The target is a phosphoribosyltransferase from a Clostridia bacterium, possibly a single domain of it. The binder is an 89-residue minibinder.

Target sequence: MFQNRRQAGEKLLPKVGALLNPGEECIILAIPRGGVEVAEPLAAGLQAPLDVIIPRKLGAPNNPELAVGAITPDGTLLWNENLLTRLGLTYEKMQPVVEGALEELGQRTEMYRQARFFPDLQGKTVIVVDDGIATGFTLEAALKSIKKQQPGRVILAVPVGPAATIERYNTMLETVCLYAPEKFYAVGEFYRDFSPTTHEIVISILASHSPDQGSQKDKIM

Starting binder: MTYEELIEKAKEVLKNFDQEGPLMLVITLLLHGLQNSEDEEFTIKLTPEEYEEAFGEPPPEGADVTITKEEAQDTLEKLLEKQLERYEQ

The site is mostly loops, including target residues 60 to 67, Ala134 and Thr135, and 184 to 186, with a helix alongside presenting Arg86 and Leu87. All structures and binding effects here come from calculation, with nothing measured.

Q: What happens when E20A shortens a glutamate in a binder loop?

A: Predicted affinity hardly moves. Neither side chain holds a steady target contact, so there is probably little to lose. A backbone hydrogen bond appears between binder Lys45 and target Arg86, but the starting design stays.

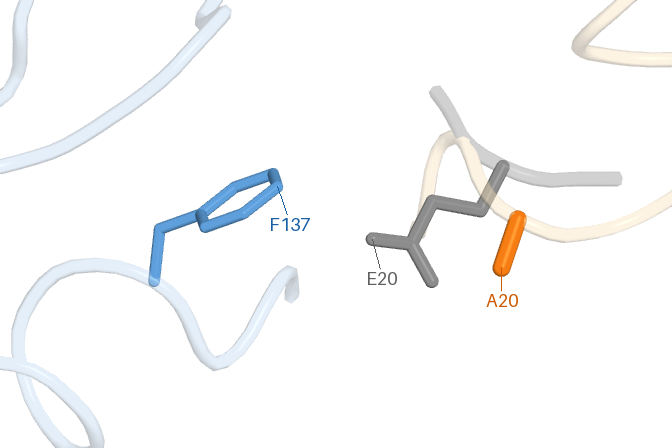
E20A near target Phe137, with the old side chain gray, the new one orange and target residues blue, as in all close-ups. Throughout, dashed lines are the polar contacts of just the one model drawn; the description keeps to bonds found in a majority of the models.

Q: How does the pair Q19K and T47S, both in binder loops, fare?

A: This variant ranks worse. Binder Gln19 originally hydrogen-bonds to the backbone of target Glu65, while Thr47 only grazes target Arg86. The variant cannot be placed reliably, so its contacts are unknown. Losing the glutamine's bond is a plausible cause, but the mutations are not separated.

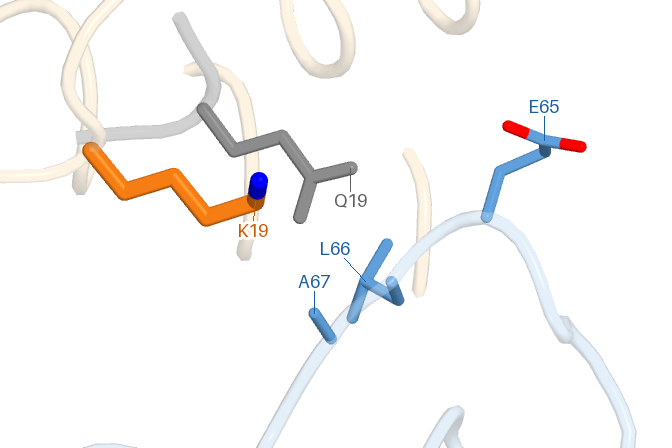
Q19K beside target Glu65, Leu66 and Ala67.

Q: What does H32W do in the binder's second helix?

A: Computed binding goes up sharply. His32 rests against target Leu66 and Leu87. Tryptophan keeps both, reaches Ala60, Asn63 and Leu89, and hydrogen-bonds to the Leu87 backbone. Its larger ring probably fills a mostly hydrophobic space that histidine leaves partly empty. Nearby, binder Asn36 switches its hydrogen bond from target Asn62 to Asn63. This becomes the best design so far.

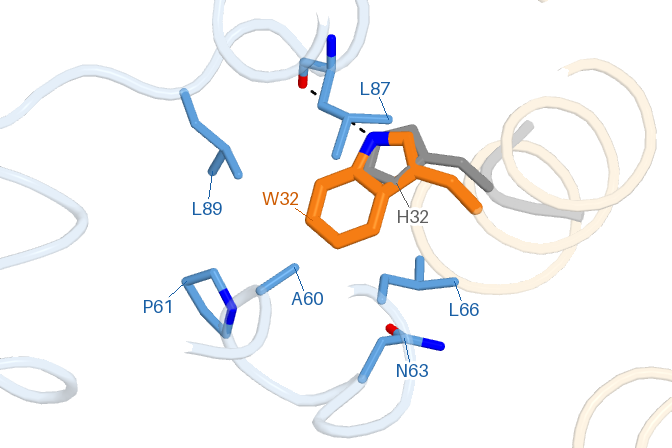
H32W among target Ala60, Pro61, Asn63, Leu66, Leu87 and Leu89.

Q: And Q83M, in the binder's fourth helix?

A: It ranks about level with the best design so far. Methionine lies against target Tyr185, where glutamine has no lasting contact, but the added packing brings no clear predicted gain. It is not kept.

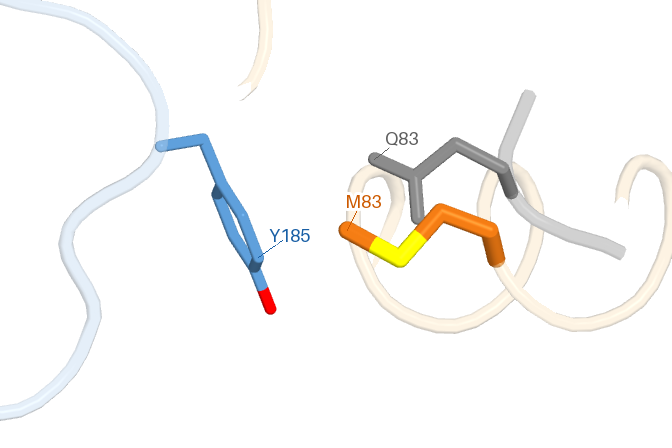
Q83M next to target Tyr185.

Q: What if D18N removes a charge from a binder loop?

A: Computed binding is essentially unchanged. Asp18 sits against target Ala134 and Ala186, whereas asparagine hydrogen-bonds to the Ala134 backbone. Both keep a backbone-to-backbone bond with target Tyr185, so the exchange seems an even one. Aspartate stays.

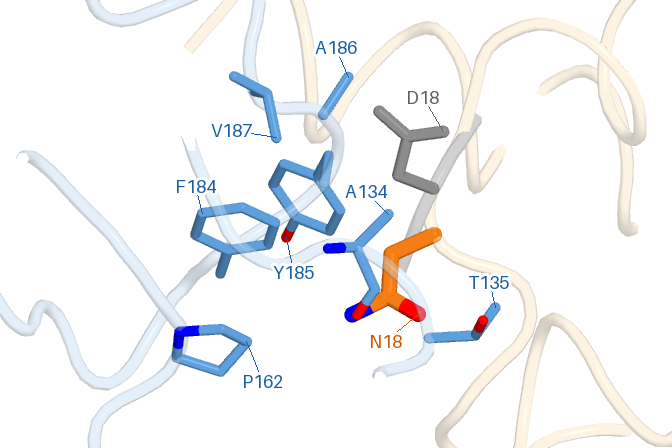
D18N with target Ala134, Thr135, Pro162 and Phe184 through Val187.

Q: How does the binder's third helix take E50Y?

A: The variant is strongly disfavored by the calculation and is dropped. Glu50 forms a salt bridge with target Arg86, which tyrosine merely brushes, although binder Lys45 gains a backbone bond to that arginine. The lost charge pair and the ring's bulk are both candidate causes, and this variant cannot distinguish them.

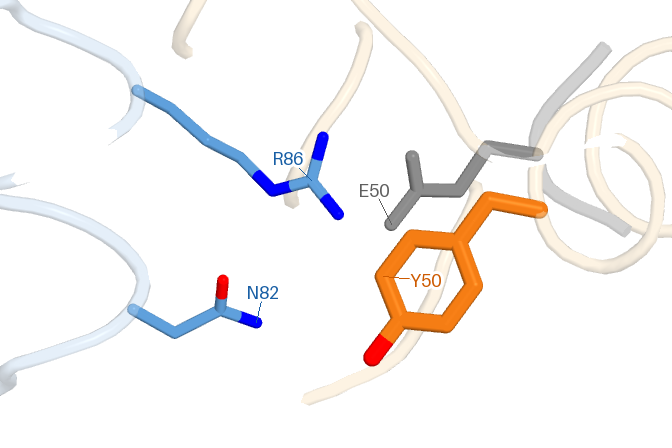
E50Y near target Asn82 and Arg86, with the old binder laid onto the new pose.

Q: What comes of L14I in the binder's first helix, together with K45W in its first strand?

A: The ranking stays much the same. Isoleucine keeps leucine's contact with target Glu65 and adds Leu66. Tryptophan leans on target Arg86, which lysine scarcely reaches, and makes a backbone hydrogen bond to it. However, binder Asp18 loses its packing on target Ala134, and binder Leu31 on target Glu65. Gains and losses may cancel, and neither mutation is kept.

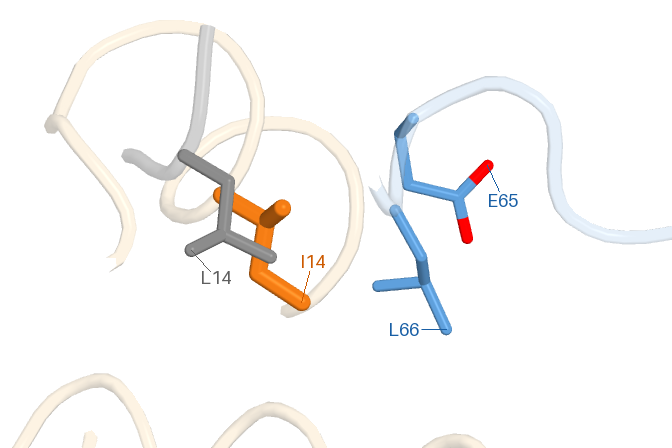
L14I beside target Glu65 and Leu66.

Q: What about N16Q in the binder's first helix, with T28M in its second?

A: Predicted affinity rises. Position 16 only skims target Ala186 before and after. Position 28 stays against target Leu66, where a longer, nonpolar methionine may fit better than threonine. Binder Asp18 also gains a hydrogen bond to the backbone of target Thr135, and binder Lys45 a backbone bond to target Arg86. Neither mutation can be credited alone, and both are carried forward.

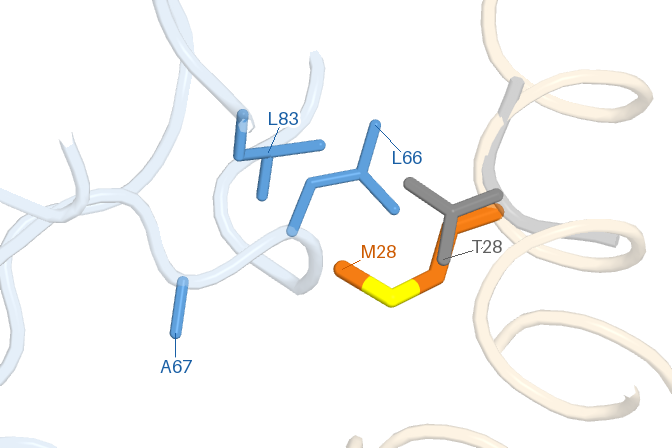
T28M near target Leu66, Ala67 and Leu83.

Q: Back in the binder loop, what does D18V do?

A: The variant is predicted to bind more tightly. Valine gives up aspartate's hydrogen bonds to target Thr135, and the binder's Lys45 bond disappears too. Yet valine keeps the Ala134 contact and the backbone bond to Tyr185, and now nestles against target Phe184 and Tyr185. Since polar asparagine made no difference earlier, nonpolar packing probably matters more than simply removing the charge. Val18 joins the best design so far.

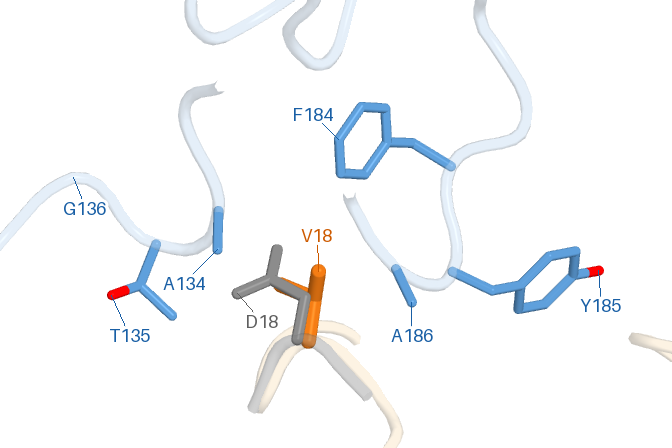
D18V with target Ala134, Thr135, Gly136, Phe184, Tyr185 and Ala186.

Q: One residue along, how does Q19H compare?

A: Computed binding goes down. Binder Gln19 now hydrogen-bonds to the backbones of target Glu65 and Ala67, while histidine makes only glancing contact with these and Thr135. The ring probably cannot match the reach and geometry of the flexible amide. Glutamine stays.

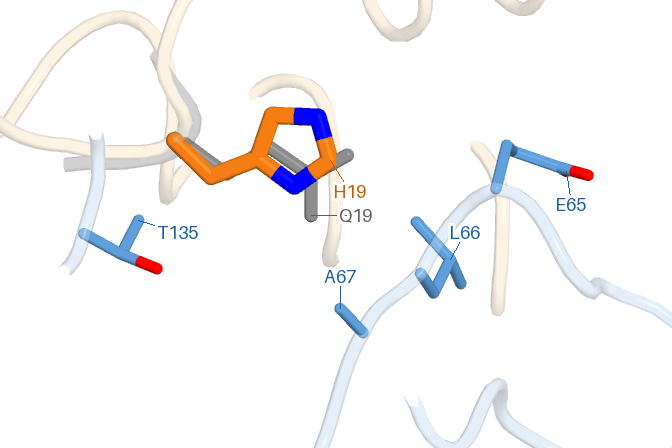
Q19H near target Glu65, Leu66, Ala67 and Thr135.

Q: What follows from L29E in the binder's second helix, plus E50S in its third?

A: Predicted affinity falls steeply, and the pair is dropped. Both original residues engage target Arg86, Leu29 by packing and Glu50 by a salt bridge. No dependable pose emerges for the variant, so we cannot assume that the new glutamate takes over the charge pairing, or assign blame from this pair alone.

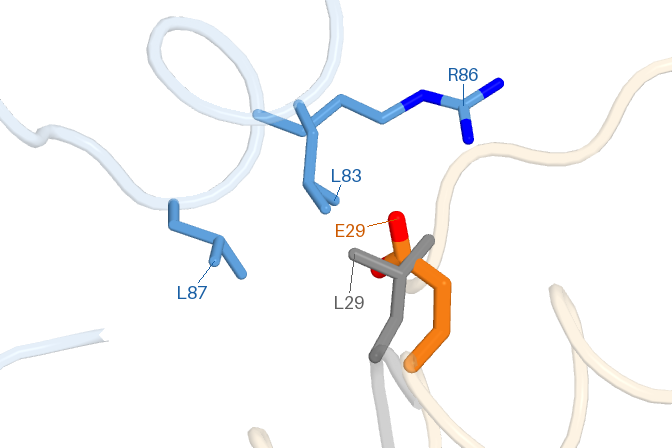
L29E near target Leu83, Arg86 and Leu87.

Q: How about L14H and N36T, in the binder's first and second helices?

A: This variant ranks far worse and is set aside. Histidine keeps leucine's contact with target Glu65 and adds a bond to its backbone, but threonine loses asparagine's hydrogen bond to target Asn63. The pose shifts: binder Glu20 gains a salt bridge with target Lys57, while binder Lys11, Phe17 and Val18 lose packing on target Glu65, Tyr185 and Phe184, respectively. The new contacts apparently fail to compensate, and either mutation could be responsible.

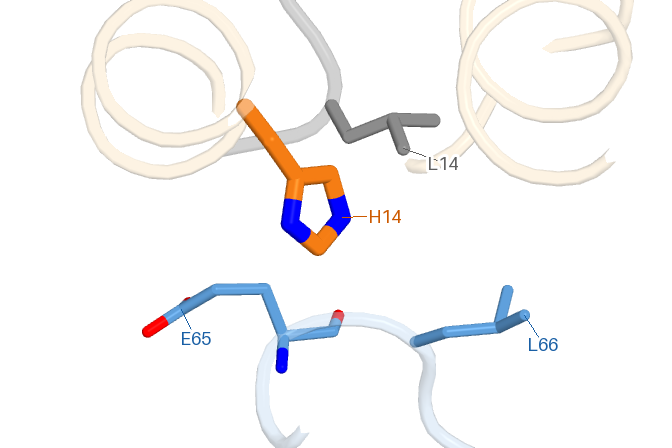
L14H beside target Glu65 and Leu66.

Q: What is the effect of F17L in the binder loop?

A: The calculation shows no real preference. Leucine lies against target Tyr185 as phenylalanine does, suggesting that this contact does not need an aromatic ring. Phe17 is retained.

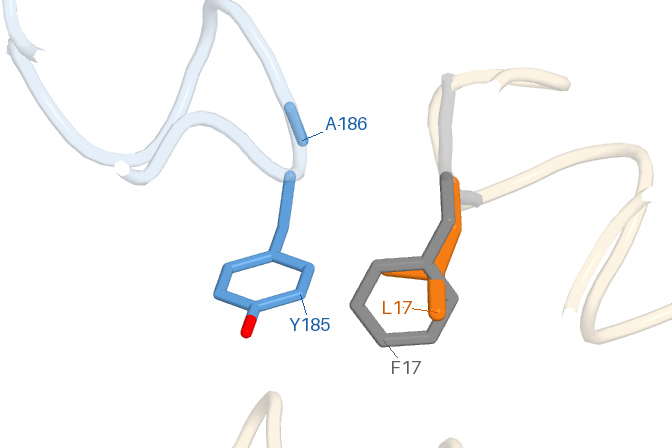
F17L next to target Tyr185 and Ala186.

Q: And E20W, further along that loop?

A: The variant is predicted to bind much more weakly. Binder Glu20 now rests on target Thr135, whereas tryptophan only brushes target Glu65 and Leu66. Binder Gln19 loses both bonds to the target backbone and touches target Pro162 instead, and binder Val18 loses its packing on target Tyr185. Alanine was tolerated here earlier, so the likely problem is bulk disturbing the loop. Glu20 stays.

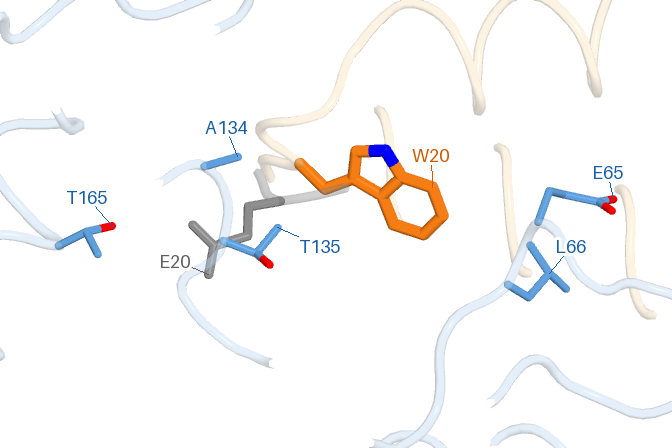
E20W with target Glu65, Leu66, Ala134, Thr135 and Thr165.

Q: What does E50S do by itself in the binder's third helix?

A: Predicted affinity holds about steady, and the mutation is not adopted. The salt bridge to target Arg86 vanishes, while binder Leu25 and Lys45 pick up contacts with that arginine. The bridge therefore looks dispensable. This suggests that E50Y suffers from its bulk, and that the L29E and E50S pair suffers from L29E, alone or in combination.

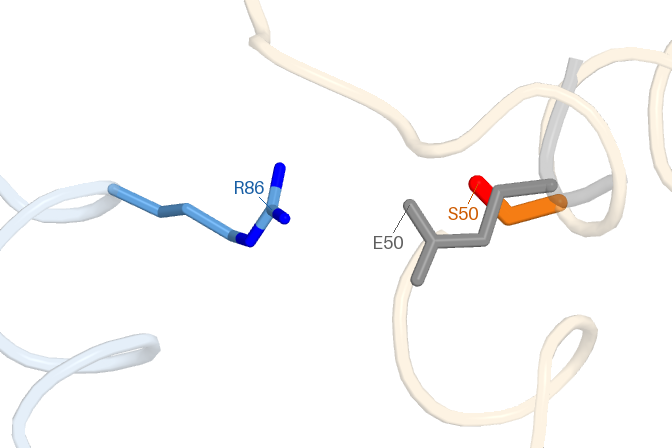
E50S near target Arg86.

The best design overall carries N16Q, D18V, T28M and H32W. It ranks far better than the start, with a confidently predicted interface.

Final binder: MTYEELIEKAKEVLKQFVQEGPLMLVIMLLLWGLQNSEDEEFTIKLTPEEYEEAFGEPPPEGADVTITKEEAQDTLEKLLEKQLERYEQ

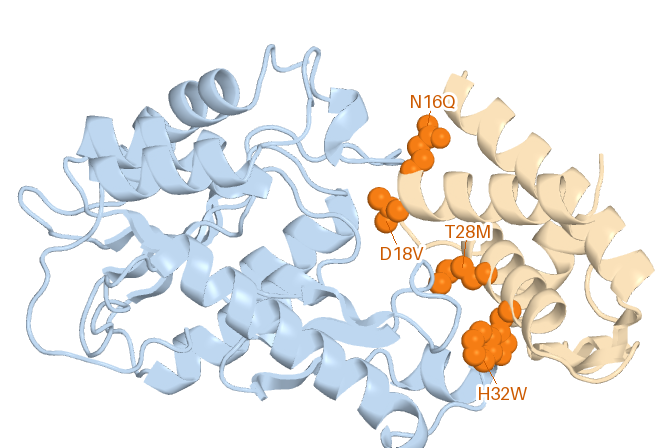
The final complex, with the target pale blue, the binder pale orange and side chains that differ from the start as orange spheres.

For this target, the predictions favor tryptophan at binder position 32, among target Ala60, Leu66, Leu87 and Leu89. They favor a compact nonpolar residue at binder position 18, against target Phe184 and Tyr185, and glutamine at 19 to bond with the backbones of target Glu65 and Ala67. Binder Met28, against target Leu66, is favored in company with Gln16.

On evidence from paired mutations, it seems prudent to keep binder Leu29 against target Arg86, a nonpolar residue at binder position 14, and binder Asn36 bonded to target Asn63. Binder position 17 accepts phenylalanine or leucine. Positions 20 and 50 tolerate small side chains, but the calculations argue against the bulky aromatics tried there, and against histidine at 19.